# Mutating a nanobody against a Cytobacillus repeat protein

The target was the tetratrico peptide repeat group 5 domain-containing protein from Cytobacillus.

Target sequence: MQDEIMEALRLRKQGEWLLSNQLFLKMLESFPDDANLLYQSAWSYDLLGEERKAVPLYEKAIQKGLKEDLEGAYIGLGSTLRTLGEYEKSKAVLEEGFHQFPHNGALVTFLAMTLYNLGEHELAMNHLLRLLANTSRDESITAYQEAIHFYREQLNKTWE

Starting nanobody, numbered sequentially along the chain: EVQLVESGGGVVQPGGSLRLSCAASGFTVSEVLMYWYRQAAGIERELIARISVSGTTNYVDSVKGRFTISRDNSENTMYLQMNSLRAEDTGLYYCAKGSFSPHPDVEFIWGQGTLVTVSS

Structure prediction before any mutation:
């Protein structure tokens, strides 16, 4: 089993995405509830552009208690759902991921994209401006860090 | 060695048609996610079309109904049929193997490009 996983990952790294997918699916026949195999199979379908096939595998991987790279599974499922236009489902997944991993900048970035698609533009900007102010190494941005935090929560407010 | 070689570009009048080819070596076109991109002078490369392993196609709005992506597995070649060409379609056209997968470390492999010029 472990040797087959390593071979499938080697094939993925080498760009043999269909062969990698086929190995993961074969392993999944023997271990249909293995959370990591479910996750790796979902990832392999994303690489093939088979987003509709990836979604249920991501969902089952999380349901079965995926531990390693759980952050990646939330990002993968959320982004894949967004690609399919399933914006409300994508938001729900990415919010759950953000609740568990609030410091993951990639998670909140994909959440903001989905919020944009749903027309929740103020909240999307709030998330992105918070991330920018907190993580930028650009001194011209960090010089305005306090102002960015002040305005990100009240972008539509006018001050007289 | 993984390579992509585009061909079929040229000069065509507005309203005309061209068929671009993307010959692949080192991998099988039907076994990976493939794309067409274009780049006009002074602009960043833009995605135009995608074909998945299952053959599902997707297009950006500006080319929908005018461009058709396809592939021929016996020749290991992907195609872009471009109809009703307009001046704004002028640019360098690239094929690519890659993925927008939200997972890190995905490598895109690009061809060298073939030039399409739409002018009267």
């Amino acid at each position: 089993m472990q040797d087959e996983i390593m071979e499938a990952l080697r094939l993925r790294k080498q760009g043999e995405w269909l062969l990698s997918n086929q190995l993961f699916l074969k392993m999944l026949e023997s271990f249909p509830d293995d959370a990591n195999l479910l996750y790796q199979s979902a990832w392999s379908y994303d690489l093939l552009g088979e987003e509709r096939k990836a979604v249920p595998l991501y969902e089952k991987a999380i349901q079965k208690g995926l531990k390693e790279d759980l952050e990646g599974a939330y990002i993968g499922l959320g982004s894949t759902l967004r690609t399919l236009g399933e914006y409300e489902k994508s938001k729900a997944v990415l919010e759950e991921g953000f609740h568990q991993f609030p410091h993951n900048g990639a998670l909140v970035t994909f959440l903001a994209m989905t919020l944009y698609n749903l027309g929740e533009h103020e909240l999307a900007m709030n998330h992105l401006l918070r991330l920018l102010a907190n993580t930028s190494r650009d001194e011209s941005i960090t010089a305005y860090q306090e102002a960015i935090h002040f305005y990100r929560e009240q972008l539509n407010k006018t001050w007289e | 060695e993984v390579q992509l070689v585009e061909s079929g570009g040229g000069v065509v009048q507005p309203g005309g048609s061209l068929r671009l080819s993307c010959a692949a070596s080192g991998f099988t076109v039907s076994e990976v996610l493939m794309y067409w991109y274009r780049q006009a002078a002074g602009i960043e490369r833009e995605l135009i079309a995608r074909i998945s392993v299952s053959g599902t196609t997707n297009y950006v709005d500006s080319v929908k109904g005018r461009f058709t992506i396809s592939r021929d597995n016996s020749e290991n070649t992907m195609y872009l049929q471009m109809n009703s060409l307009r001046a704004e379609d002028t640019g360098l056209y690239y094929c690519a193997k890659g993925s927008f997968s939200p997972h890190p470390d995905v490598e895109f492999i690009w061809g060298q490009g073939t030039l399409v010029t739409v002018s009267s």

All structures and outcomes described here were computed, and none was tested by experiment.

## E to I at position 31

Binder E31, in CDR1, lay against target L18 and near the like charge of target E16. Its replacement by isoleucine was disfavored by the calculation, and the starting design remained the baseline. I31 still touched L18, so the contacts did not explain the loss, but removing the charge was evidently not enough.

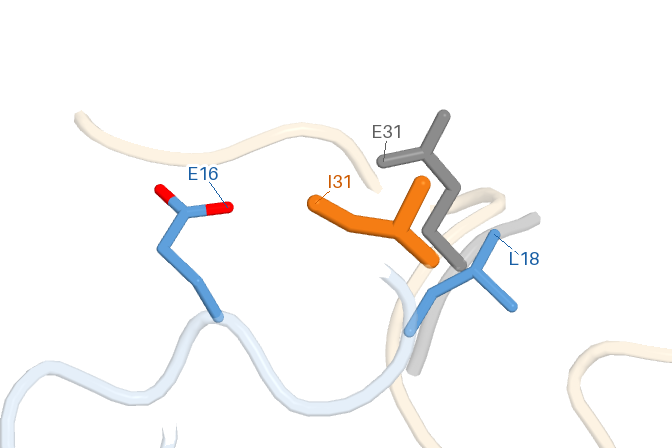
E to I at binder position 31, with the old side chain in gray, the new one in orange, and target E16 and L18 in blue. The close-ups each come from a single predicted structure, whose polar contacts are dashed; the text counts only contacts that most of the models share.

## K to S at position 97 and H to A at position 103

In the binder's CDR3, K97 grazed target G15, while H103 rested on target W43 and hydrogen-bonded to target Y58. Predicted affinity decreased for the double mutant. S97 had no lasting contact, and A103 kept W43 but could not bond to Y58. That lost bond was a plausible cause, although neither mutation was tried alone.

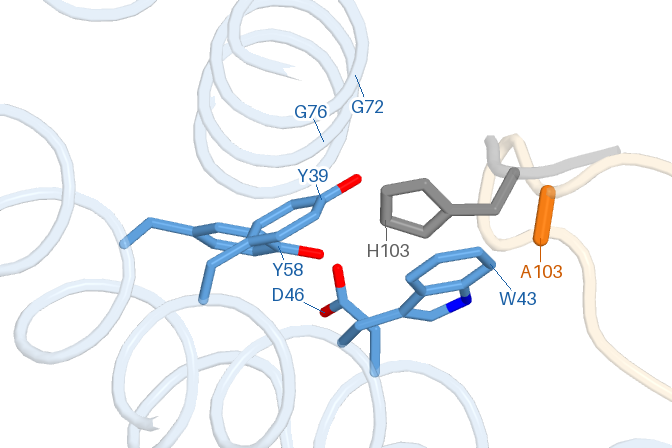
H to A at binder position 103, with target W43, Y58 and their neighbors.

## E to L at position 31 and H to V at position 103

This mutant put aliphatic side chains in place of binder E31, beside target L18 and E16, and binder H103, beside target W43 and Y58. The pair was predicted to be very harmful. The nanobody could no longer be placed reliably, leaving no contacts to interpret. Valine's lack of a ring and a polar group may have contributed.

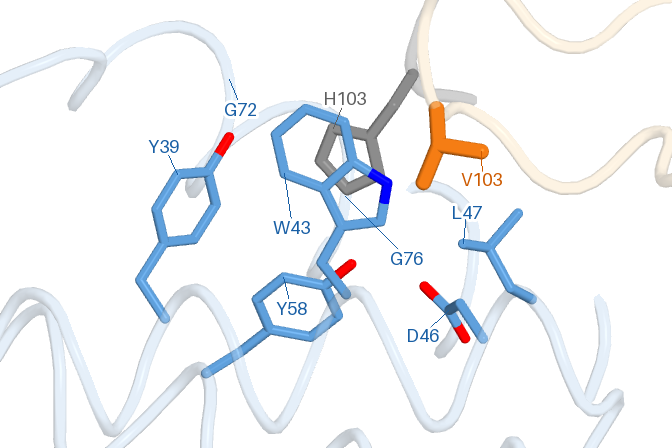
H to V at binder position 103, with target residues including Y39, W43 and Y58.

## L to T at position 33

Binder L33 sat against target L48 and G49. Threonine was predicted to be harmless but offered no clear gain, and the baseline kept leucine. T33 hydrogen-bonded to the backbone of target L47, L48 and G49, and binder S99 gained a bond to the backbone of target D46. Meanwhile, binder R50 and S52 lost their bonds to target G49 and E50, respectively. The gains and losses probably offset each other.

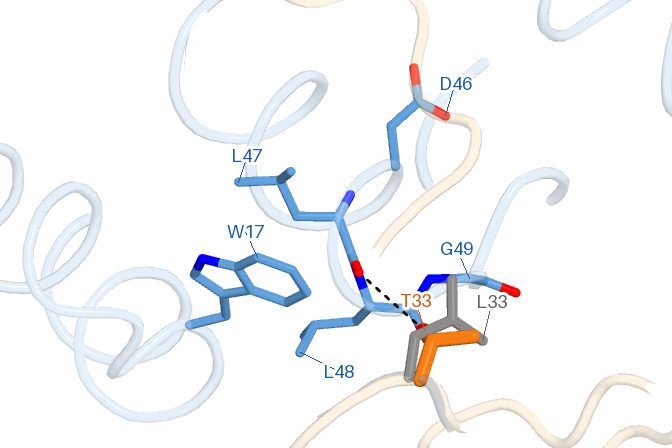
L to T at binder position 33, with target W17 and D46 through G49.

## E to L at position 31 and S to I at position 99

Binder E31 touched target L18, and binder S99 lay against target W17 and L47. The calculation strongly disfavored making both hydrophobic. No dependable binding geometry emerged. Isoleucine may have been too bulky for the space beside W17, but its effect could not be separated from that of leucine.

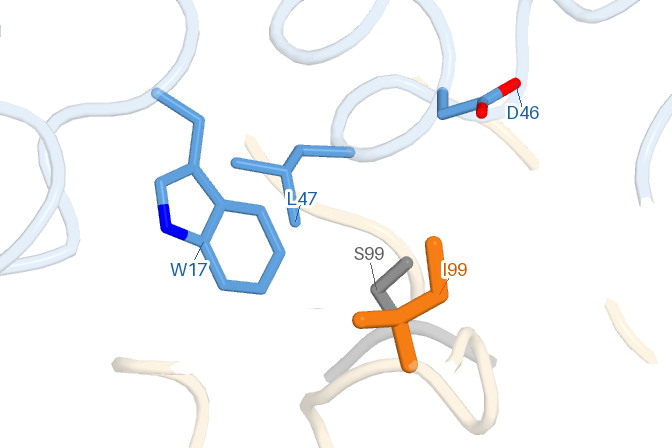
S to I at binder position 99, with target W17, D46 and L47.

## L to F at position 33

An aromatic ring replaced binder L33 where it met target L48 and G49. Predicted affinity decreased. F33 kept those contacts, but binder R50 lost its hydrogen bond to the G49 backbone and its salt bridge to target E51, and binder S52 came away from G49. The larger ring seemed to displace the neighboring CDR2.

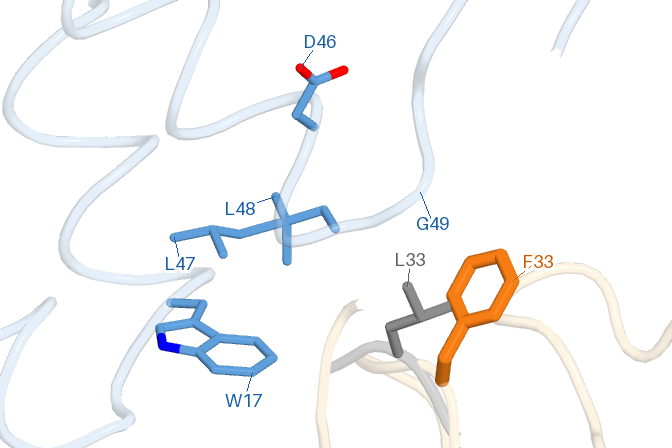
L to F at binder position 33, with target L48, G49 and nearby residues.

## R to K at position 50 and H to I at position 103

Binder R50 bonded to the backbone of target G49 and paired with target E51, while binder H103 engaged target W43 and Y58. With both mutated, predicted affinity decreased sharply. The modelled complex was too uncertain to read. Lysine preserved the charge but lacked arginine's broad hydrogen-bonding group, and isoleucine had no polar group to offer Y58, so either could have been responsible.

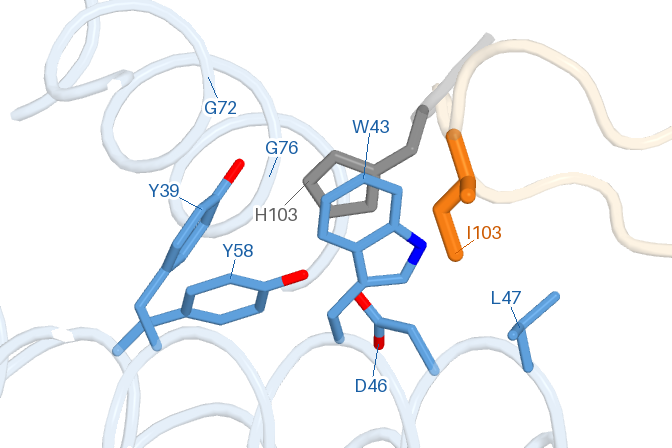
H to I at binder position 103, with target W43, Y58 and surrounding residues.

## R to N at position 50 and S to N at position 54

Both mutations faced an acidic target loop, where binder R50 held G49 and E51 and binder S54 hydrogen-bonded to E50. This mutant was heavily disfavored by the calculation and had no trustworthy placement on the target. A short, neutral asparagine could not have maintained the salt bridge, which may account for part of the loss.

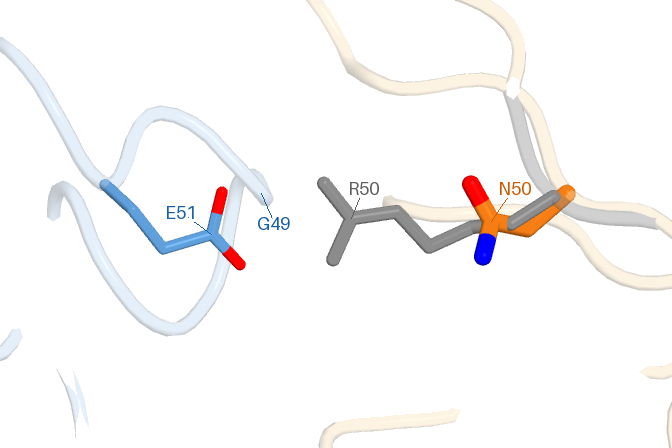
R to N at binder position 50, overlaid on the baseline's pose, with target G49 and E51.

## L to N at position 33 and P to S at position 102

Binder L33 contacted target L48 and G49, and binder P102 nestled against target I75, G76, S79 and F110. The combination was predicted to be harmful, leaving the starting design as the baseline. N33 bonded to the backbone of target L47, and S102 retained only F110. Binder R50 lost its bond to G49, and binder S52 lost both G49 and target E50. As with the other substitutions at position 33, CDR2 was disturbed, possibly at a cost.

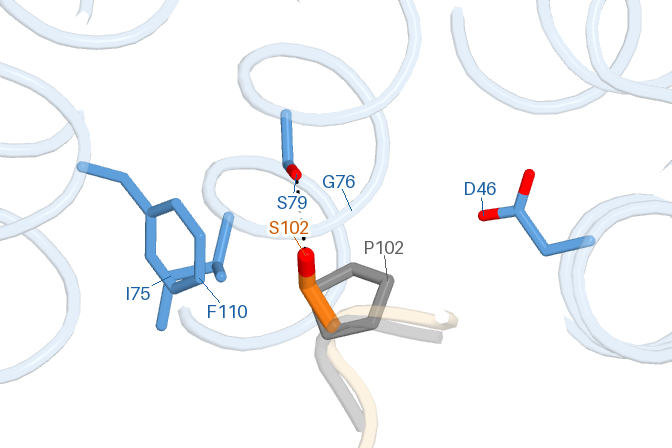
P to S at binder position 102, with target D46, I75, G76, S79 and F110.

## P to G at position 102

This mutation removed the ring that binder P102 presented to target I75, G76, S79 and F110. Predicted affinity increased, and the mutant became the baseline. G102 only brushed the same residues, so closer packing was not the explanation. Glycine's backbone freedom may have let CDR3 settle more comfortably against the target helices.

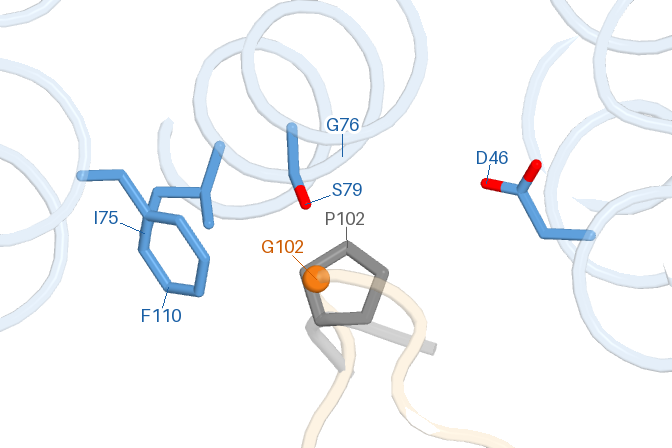
P to G at binder position 102, with target D46, I75, G76, S79 and F110.

## E to N at position 31 and S to N at position 52

In the new baseline, binder E31 still lay on target L18 near E16, and binder S52 touched target G49. The calculation favored the two asparagines, and both were carried forward. N31 kept L18 without the like-charge pairing, N52 added a hydrogen bond to the G49 backbone, and binder V53 reached L18. Charge relief and the new bond could each have helped, in unknown proportions.

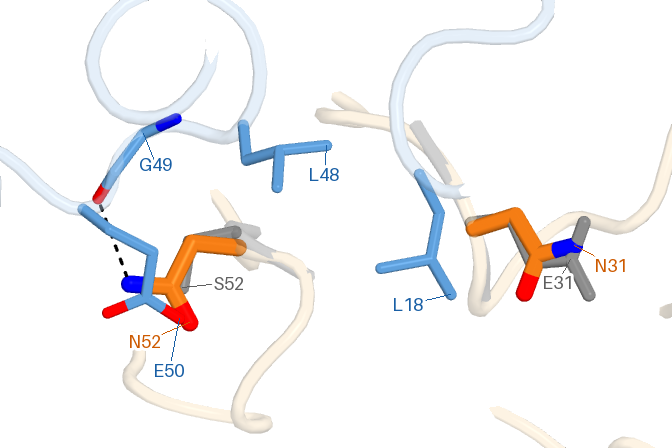
E to N at binder position 31 and S to N at position 52, with target L18, L48, G49 and E50.

## S to T at position 99

Binder S99 lay against target W17 and L47 and, in this baseline, bonded to the backbone of target D46. The added methyl group was predicted to be harmful, so serine stayed. T99 held only L47. Binder H103 gained hydrogen bonds to target W43 and D46 but left target Y39, and binder L33 lost target L48. A branched side chain probably fitted poorly here and shifted its neighbors.

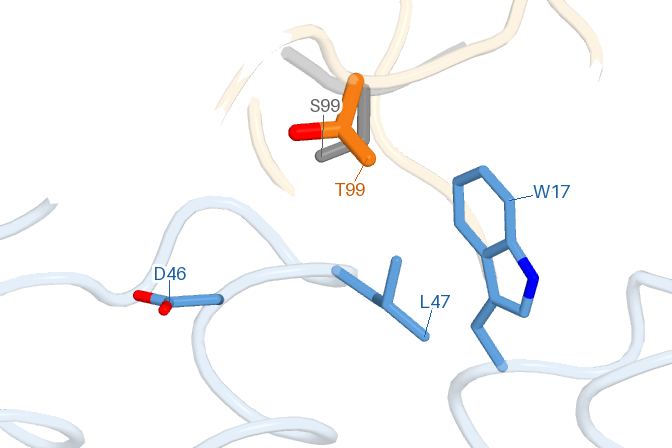
S to T at binder position 99, with target W17, D46 and L47.

## N to T at position 52

Binder N52 rested on target G49 and bonded to its backbone. Threonine brought a large decrease in predicted affinity. T52 merely skimmed target L48, while binder R50 and V53 lost their bonds to the backbone of G49 and L48, respectively. Since serine and asparagine both allowed those bonds, branching close to the main chain may have pushed CDR2 out of position.

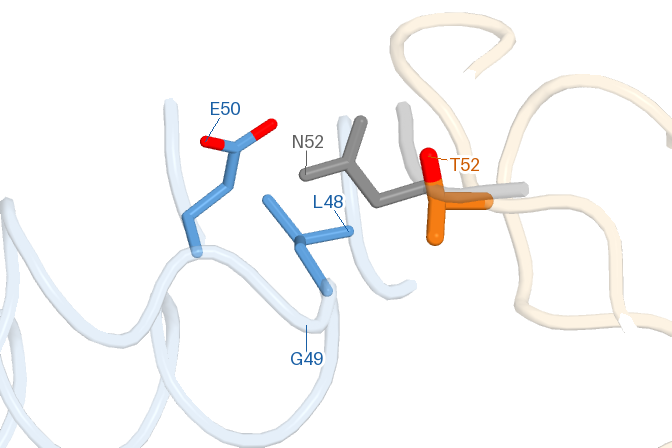
N to T at binder position 52, with target L48, G49 and E50.

## L to D at position 33 and H to G at position 103

Binder L33 covered target L48 and G49, and binder H103 sat among target Y39, W43 and Y58, hydrogen-bonding to the last. The mutant was strongly disfavored by the calculation, and the baseline was unchanged. No reliable arrangement of the complex was found. Adding a negative charge near an acidic loop and removing the ring from an aromatic site were both plausible causes.

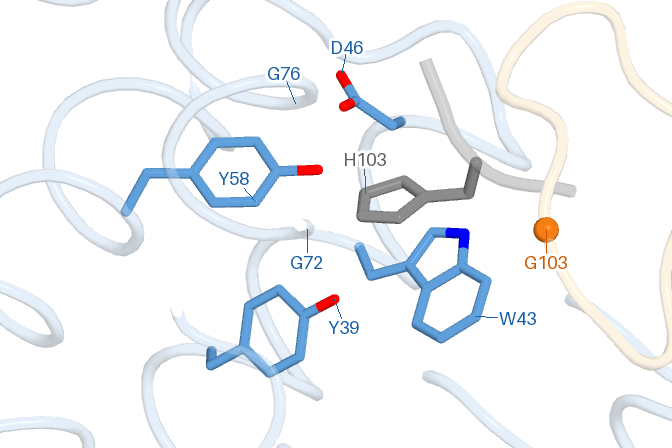
H to G at binder position 103, with target Y39, W43, Y58 and their neighbors.

## N to A at position 31

Binder N31 leaned on target L18. Trimming it to alanine was predicted to be helpful, and the mutation was kept. A31 still touched L18 and now formed a main-chain hydrogen bond with it. Binder K97 settled against target G15 and W17 and bonded to the G15 backbone. The small side chain probably allowed a closer approach, which would also fit the poorer result with isoleucine.

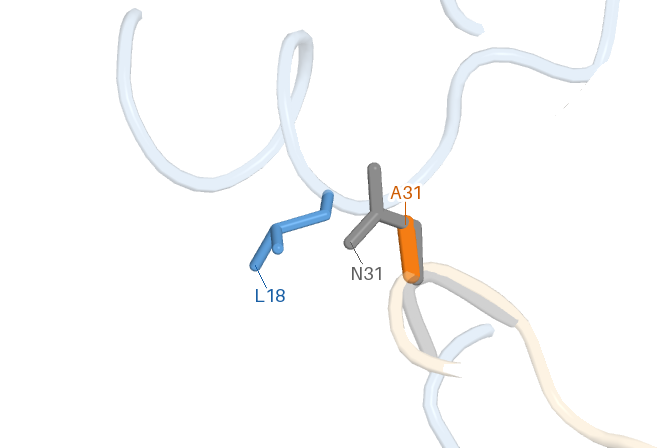
N to A at binder position 31, with target L18.

## The resulting design

The best design was strongly favored over the start by the calculation, and its modelled interface was confident. It carried E to A at position 31, S to N at position 52 and P to G at position 102.

Final sequence: EVQLVESGGGVVQPGGSLRLSCAASGFTVSAVLMYWYRQAAGIERELIARINVSGTTNYVDSVKGRFTISRDNSENTMYLQMNSLRAEDTGLYYCAKGSFSGHPDVEFIWGQGTLVTVSS

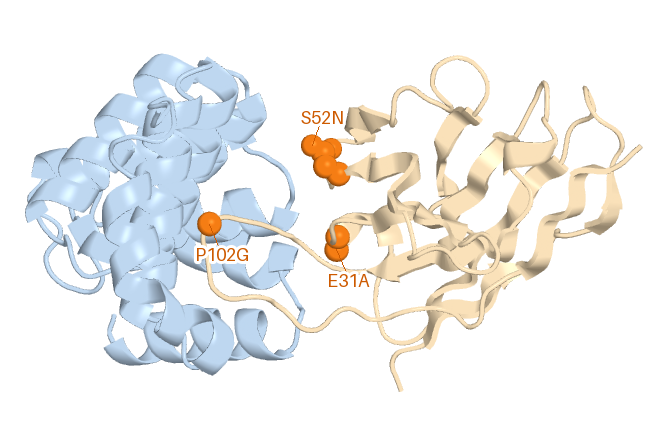
The final complex, with the target in pale blue, the binder in pale orange and the side chains changed from the start as orange spheres.

## What this target wanted from a binder

Along the target's L48 to E51 segment, the predictions favored an intact polar network from CDR2. Binder R50 paired with E51, R50 and N52 bonded to the G49 backbone, V53 met L48 main chain to main chain, and S54 bonded to E50. Threonine at binder position 52 was strongly disfavored. Nearby position 33 accepted leucine or threonine, whereas phenylalanine was disfavored.

Around target G15 to L18, the predictions favored small, neutral residues at binder positions 31 and 99, namely alanine and serine, with binder V32, K97 and V106 lying against W17. Despite the hydrophobic partners, isoleucine at 31 and threonine at 99 lowered predicted affinity.

Further along CDR3, the predictions favored glycine over proline at position 102, next to a histidine at 103 set among target Y39, W43 and Y58. Every mutant lacking that histidine was disfavored, although each carried a second mutation. Overall, the calculation argued against bulk or branching that disturbed the bonds of neighboring residues, even when the mutated residue kept its own contacts.